A surface that mixes oily side chains with lysines, arginines and small polar groups poses a chemical problem: a binder must bury the greasy parts without stranding the polar ones. Here that surface belongs to an excisionase family DNA-binding protein from Hyphomicrobiales, and the binder is an antibody Fv. Every structure and outcome below comes from prediction, with no binding ever measured.

The target sequence is: MIQPRETVDVAAAPVLLHPIPNAAKILGVGRSTLYSLLDEGKLRSVYIGRRRLVPDAELKAFLARLSA

The starting design is: VH: QVQLVQSGAEVKKPGSSVKVSCRASGGSLDYSLLSWVRQAPGQGLEWMGGIYLAIDFTHYAQKFQGRVTITADASTSTAYMELSSLRSEDTAVYYCARQQYYDDEEDEDREILRFYWGQGTLVTVSS VL: AIRMTQSPSSVSASVGDRVTITCRASQSIGIRLAWYQQKPGKAPKLLIYSANTLDSGVPSRFSGSGSGTDFTLTISSLQPEDFATYYCQQLYGANRTFGPGTKVDIK

Predicted structure:
């Protein structure tokens, strides 16, 4: 069992964890590209049960790394 | 389709700030990267920065870091670019442009890069 | 940030000529490249996205090719309405940098 890694912003949190289809739309890539990023460790995810989700903070960190 | 309508031309003094608006009509901005691009007279296109609206993430070109602020108001589908400490070399036409990388079609692996430009906003900085 | 260059900076050509414009990225950008046409006083007009896909309504005399770092825009038979400045833009990095432009003038 993989322990989920969670990021919570309790002060003002519209969406903290993004389903894979939504994360792909946000990054502007196809789902298979997103899964490749996850499999290669270039983008981190968490699990809640069987659901694989991308933390909002990870999407922001990923975009910041591309800028570097 | 989606139209981007920008605020009107402005004349500014050196040292002041300008805030240009960009409103989307006929669609939502929620899964778009919205960029600001400028063009000084007789010069090329210069990317200034952009905002990923769905996650409220902004990124600025290094040249403008510290002088530019890009924001958005999802309730009005309007983005804003504010440039501070204006100088004469900031005289330019400022464009907003919507970039959409993913079309919500049944082909989940398709990446579509669509571009829609606002009409441009002339900002003139003179004493 | 990813630097983009274009060649040539300008070209003088006649109607009917084949015009080739190149764009080079400082690192691989895959196919994440767009080409724009701009006429004085107008917003840029998208011609090609994803390196080789023509935007709707763009004449078939325009074509794009390339991937990685080297890209080409070709106008197979130049028309009077094609005299303009052409820009490439990389869309791989978060900085969406443009090339410096190529002006196509009537000879």
């Amino acid at each position: 069992m993989i322990q989920p890694r969670e990021t919570v912003d309790v002060a003002a949190a519209p969406v903290l964890l993004h389903p894979i289809p939504n994360a792909a739309k946000i990054l502007g890539v196809g789902r298979s590209t997103l899964y490749s990023l996850l499999d290669e460790g270039k983008l981190r995810s968490v699990y809640i049960g069987r659901r694989r989700l991308v933390p909002d903070a990870e999407l922001k960190a990923f975009l910041a790394r591309l800028s570097a | 389709q989606v139209q981007l309508v920008q605020s009107g031309a402005e004349v500014k003094k050196p040292g002041s700030s300008v805030k240009v608006s960009c409103r989307a009509s006929g669609g939502s901005l929620d899964y778009s990267l919205l960029s600001w691009v400028r063009q000084a007279p007789g010069q090329g296109l210069e990317w200034m920065g952009g905002i990923y609206l769905a996650i409220d993430f902004t990124h600025y070109a290094q040249k403008f870091q510290g002088r530019v602020t890009i924001t958005a108001d999802a309730s009005t589908s309007t983005a804003y670019m504010e440039l501070s400490s204006l100088r004469s070399e900031d005289t330019a036409v400022y464009y907003c442009a919507r970039q959409q990388y993913y079309d919500d079609e049944e082909d989940e692996d398709r990446e579509i890069l669509r571009f829609y430009w606002g009409q441009g906003t002339l900002v003139t900085v003179s004493s | 940030a990813i630097r983009m260059t274009q060649s040539p900076s300008s070209v003088s050509a006649s109607v009917g000529d084949r015009v080739t414009i190149t764009c080079r990225a400082s690192q691989s950008i895959g196919i994440r490249l767009a080409w724009y046409q701009q006429k004085p006083g107008k917003a840029p007009k998208l011609l090609i996205y994803s390196a080789n896909t023509l935007d709707s309504g763009v004449p078939s005399r325009f074509s794009g090719s390339g991937s990685g770092t080297d890209f080409t825009l070709t106008i197979s038979s130049l028309q009077p309405e094609d005299f303009a400045t052409y820009y490439c833009q990389q869309l791989y990095g978060a900085n969406r940098t443009f090339g410096p432009g190529t002006k196509v003038d009537i000879k």

Numbering runs sequentially along each chain. Binder residues are marked VH or VL, and unmarked residues are the target's.

At the start, CDR-H2 lies against the target's helices. VH Y52, A54, I55 and F57 together cover I26, D56, L59, K60, L63 and A64, while VH H59 meets S67. VH Y31 rests on K25 and I26, and CDR-H3 follows the stretch from G28 to S32, where VH E108 forms a salt bridge with R31.

Does changing I to Y at VH position 55, together with D to H at VH position 109, reduce predicted binding? Yes, it reduces it. VH I55 sat against I26, D56, L59 and K60, with a backbone hydrogen bond to K60, and VH D109 hydrogen-bonded to S32. The mutant has no reliable pose. Tyrosine may be too bulky, or the bond to S32 may be missed, but the pair cannot be separated.

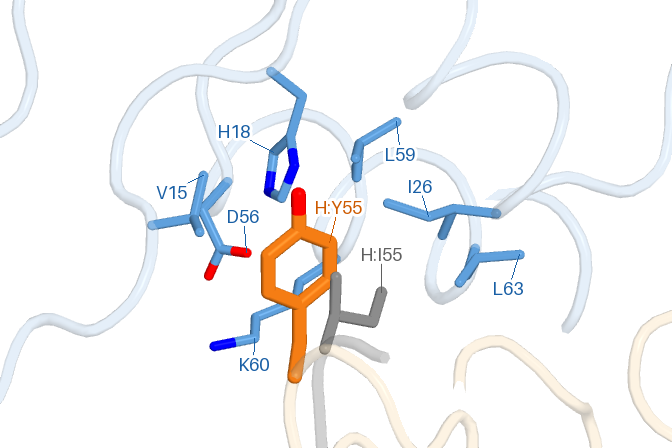
I to Y at VH position 55, overlaid on the earlier pose near I26, D56, L59 and K60, with the old side chain gray, the new one orange and target residues blue. Dashes in these pictures mark polar contacts in a single prediction; a bond that most other predictions lack is treated as absent in the text.

For predicted binding, is G to N at VL position 30 an upgrade or a downgrade? Neither; it is a sideways move. Neither glycine nor asparagine at this CDR-L1 position holds a lasting contact, so the added amide seems to lack a partner in this pose.

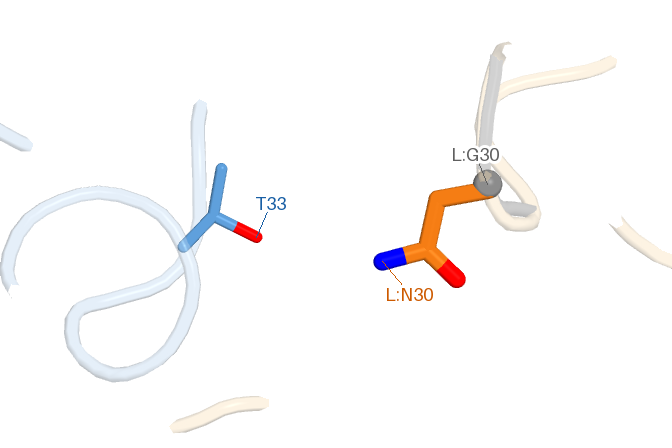
G to N at VL position 30 near T33, with the old binder overlaid on the new pose.

Would N to R at VL position 95 be worth keeping? Not especially; computed binding barely changes. In CDR-L3, asparagine only grazed S67, whereas arginine hydrogen-bonds to its backbone and the pose shifts. An exposed hydrogen bond competes with water, which may explain the lack of gain.

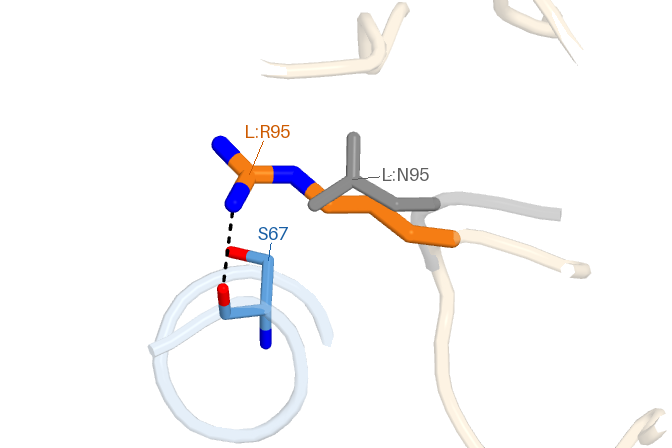
N to R at VL position 95, beside S67.

What does I to W at VH position 55 do to predicted engagement? It weakens it greatly. Isoleucine's fit among I26, D56, L59 and K60 gives way to a complex that cannot be placed with confidence. This substitution comes alone, and together with the tyrosine mutant it suggests that the spot has little room for a large ring.

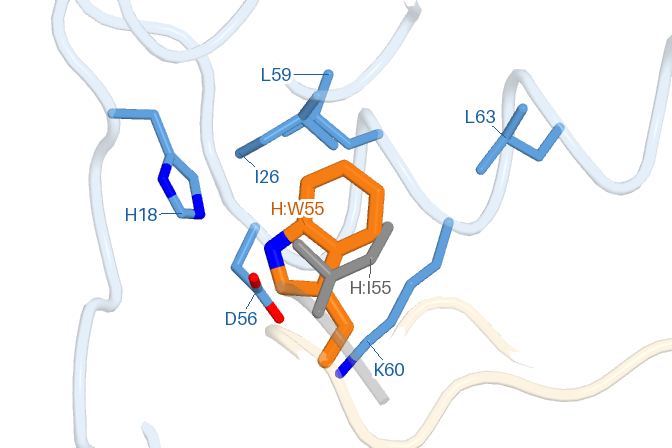
I to W at VH position 55, overlaid on the earlier pose near I26, D56, L59 and K60.

Would one expect Y to N at VH position 102 to bind less well than the best design so far? No, comparable binding is expected. This CDR-H3 tyrosine only brushed G28 and V29, and asparagine makes no stable contact. As the pose shifts, VH E111 meets G30 and VL R32 hydrogen-bonds to T33. Meanwhile VH I55 loses L59 and its bond to K60, and VH E108 loses its salt bridge, so gains and losses may cancel.

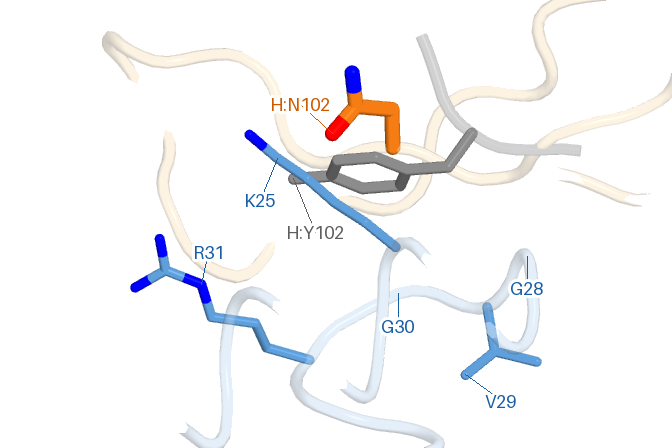
Y to N at VH position 102, near G28, V29 and R31.

Does L to T at VH position 53 reduce predicted binding? No, it increases it, and this mutant becomes the best design so far. Neither residue keeps a hold on the target, so contacts do not explain the gain. A smaller, more polar side chain might help CDR-H2 settle, since its neighbours on both sides lie in the interface.

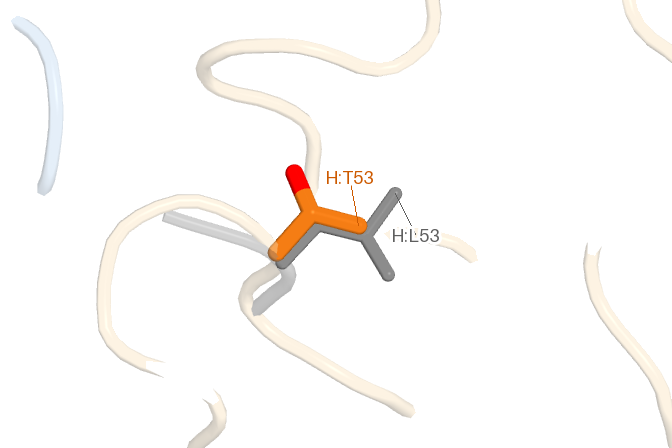
L to T at VH position 53, with no target residue close enough to draw.

Is F to I at VH position 57 a predicted upgrade or downgrade? A large downgrade. The phenylalanine lay across K60, L63 and A64, and with isoleucine no dependable pose emerges. Both are hydrophobic, so shape probably matters: a flat ring can cover a stretch of helix that a short, branched side chain cannot.

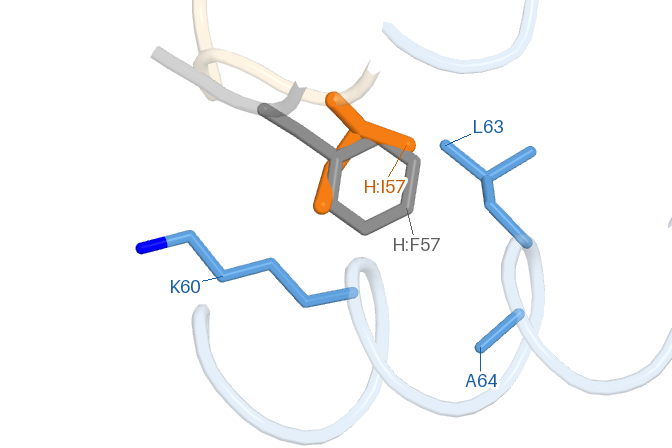
F to I at VH position 57, beside K60, L63 and A64.

If G to S at VL position 93 were adopted, would it be worth keeping? No, modelled binding declines. Both residues merely skim L66, and VH E111 even gains a hydrogen bond to T33. The contacts leave the decline unexplained, though CDR-L3 may need glycine's backbone freedom.

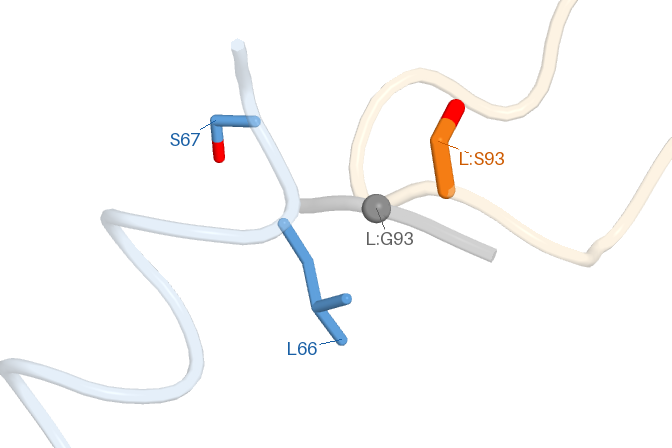
G to S at VL position 93, near L66 and S67.

What follows for engagement from D to L at VH position 103? The prediction is weaker engagement. Neither side chain has a consistent target contact, and the only addition is VL A94 against S67. Perhaps leucine is left exposed, or the loop misses a negative charge near the target's basic residues.

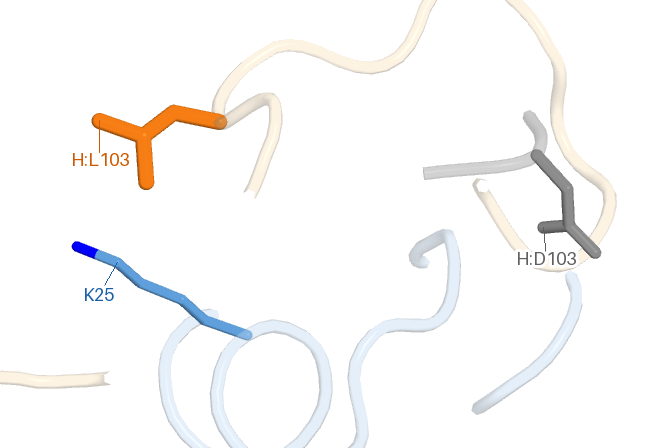
D to L at VH position 103 near K25, with the old binder overlaid on the new pose.

Should weaker binding be anticipated from Y to S at VL position 92? No, the prediction is about level. Tyrosine's faint touch on L66 disappears, while VH Y52 picks up L27. The ring apparently contributes little in this pose.

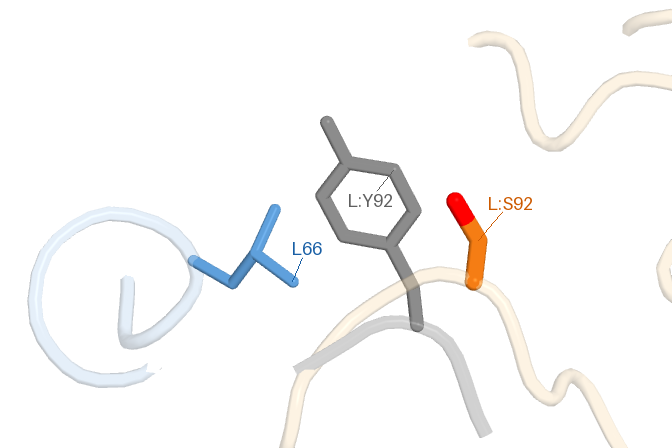
Y to S at VL position 92, near L66.

Does R to D at VL position 32 lower computed binding? Yes, it does. The CDR-L1 arginine made only glancing contact with V29, yet the aspartate mutant has no trustworthy pose. A short carboxylate may sit near the interface without reaching a partner.

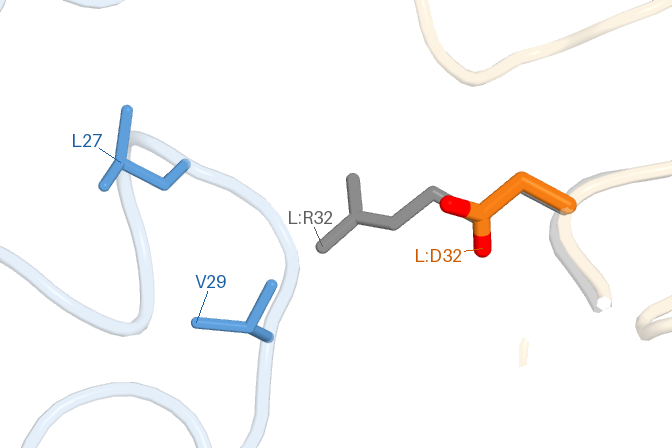
R to D at VL position 32, overlaid on the earlier pose near L27 and V29.

Is Y to R at VH position 102, combined with Y to L at VL position 92, an upgrade or a downgrade? A predicted downgrade. VH Y102 rests on V29 in the best design so far, and arginine gives that up, while VL L92 skims L66 as tyrosine did. The pose moves: VH D103 forms a salt bridge with R31 and VH E111 reaches G30 and T33, but VH I55 loses D56, L59 and its bond to K60. Neither substitution can be blamed alone.

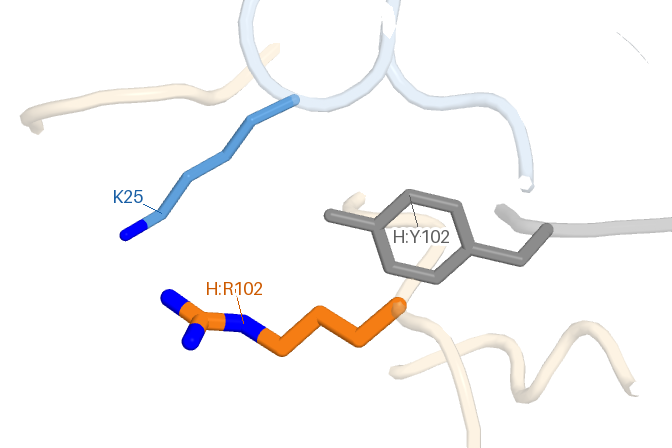
Y to R at VH position 102 near K25, with the old binder overlaid on the new pose.

Would D to T at VH position 104 earn its place? Not especially; predicted binding hardly moves. Neither residue engages the target steadily. VH I55 again loses D56 and its bond to K60, which suggests that those two contacts are dispensable.

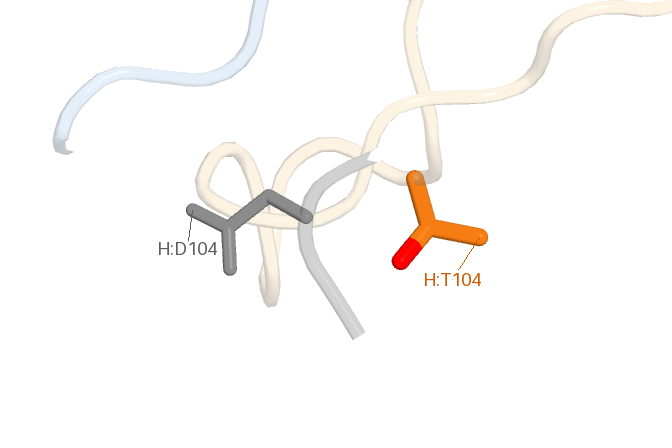
D to T at VH position 104, with the old binder overlaid on the new pose and no target residue close enough to draw.

How would R to E at VL position 32 affect engagement? It is predicted to strengthen it, and this mutant becomes the best design so far, retaining VH T53. Where arginine grazed V29, glutamate lies against V29 and T33 and hydrogen-bonds to T33 and the backbone of G30. Aspartate has the same charge, so glutamate's extra carbon probably supplies the necessary reach.

The pose also shifts. VH Q99 bonds to the G28 backbone, VH Y52 meets L27 and VH Y101 meets G30, while VH I55 gives up D56 and its bond to K60, and VH F57 leaves A64.

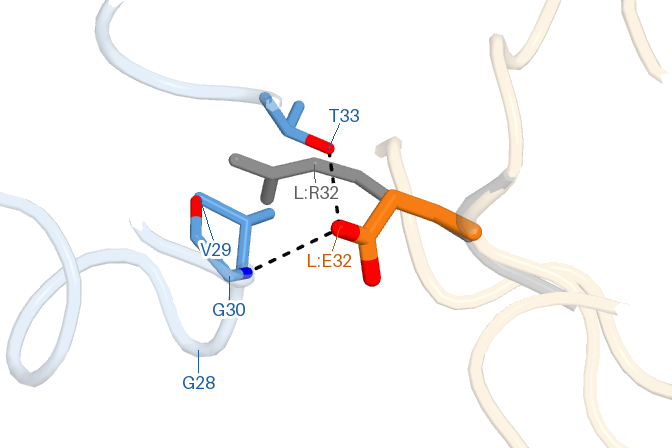
R to E at VL position 32 beside V29, G30 and T33, with the old binder overlaid on the new pose.

Would one anticipate weaker binding from L to I at VH position 33 together with G to N at VL position 30? No, better binding is predicted, and both substitutions are carried forward. In CDR-H1, isoleucine lightly touches I26, L27 and G28, where leucine had no regular contact. VL N30 rests on T33 and hydrogen-bonds to T33 and S36, which glycine did not. VH Y101 lets go of G30, and VL R96 loses a bond to the L27 backbone.

The same asparagine made no difference earlier, so the pose adopted with VL E32 may have brought its partners within reach. Still, no mutant separates its share from the isoleucine's.

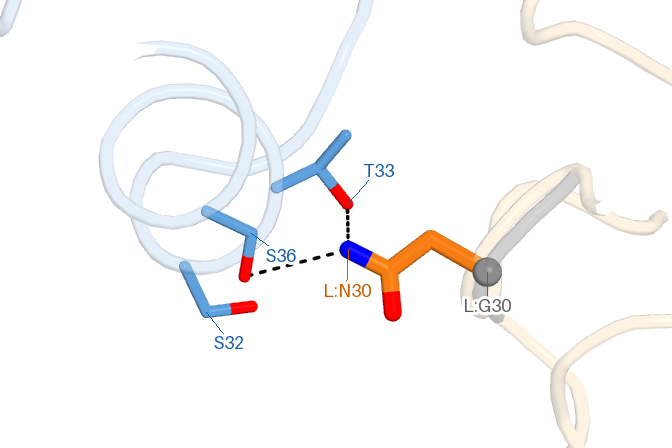
G to N at VL position 30, beside S32, T33 and S36.

Does D to Y at VH position 103, with E to P at VH position 108, reduce binding? No, predicted binding holds, and the pair is not adopted. VH D103 by now forms salt bridges with K25 and R31, which tyrosine trades for packing against P21 and R31. Proline only brushes R31, losing the backbone hydrogen bond that VH E108 made, and VH Y31 parts from N22. The new packing may offset the lost polar contacts.

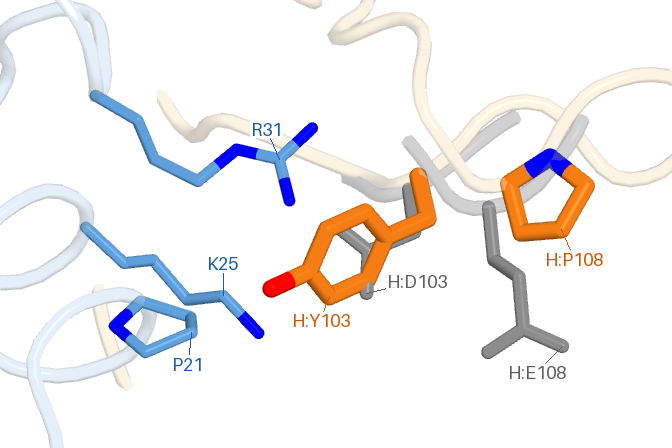
D to Y at VH position 103 and E to P at VH position 108, near P21, K25 and R31.

The best design overall carries VH T53, VH I33, VL E32 and VL N30. It is predicted to bind far better than the start, with moderate confidence in the modelled interface.

Its sequence is: VH: QVQLVQSGAEVKKPGSSVKVSCRASGGSLDYSILSWVRQAPGQGLEWMGGIYTAIDFTHYAQKFQGRVTITADASTSTAYMELSSLRSEDTAVYYCARQQYYDDEEDEDREILRFYWGQGTLVTVSS VL: AIRMTQSPSSVSASVGDRVTITCRASQSINIELAWYQQKPGKAPKLLIYSANTLDSGVPSRFSGSGSGTDFTLTISSLQPEDFATYYCQQLYGANRTFGPGTKVDIK

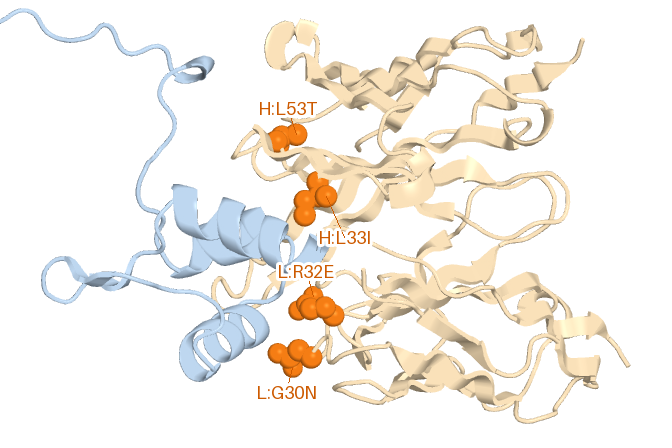
The whole final complex, with the target pale blue, the binder pale orange and the side chains that differ from the start as orange spheres.

For this target, the predictions favor shape-matched hydrophobic cover over I26, L27, K60 and L63: a compact isoleucine at VH 55 and an aromatic ring at VH 57, flanked by VH Y31 and Y52. Along G28 to S36 they favor hydrogen-bonding groups with enough reach, above all glutamate at VL 32, joined in the final model by VH Q99 and VL N30. Acidic VH D103 and E111 complement the basic K25 and R31, though the salt bridges from VH 103 appear replaceable.

The predictions also favor threonine over leucine at VH 53 and glycine over serine at VL 93, for reasons the contacts do not reveal. They argue against large rings at VH 55, isoleucine at VH 57, aspartate at VL 32 and leucine at VH 103, and against assuming that one more hydrogen bond makes a better design.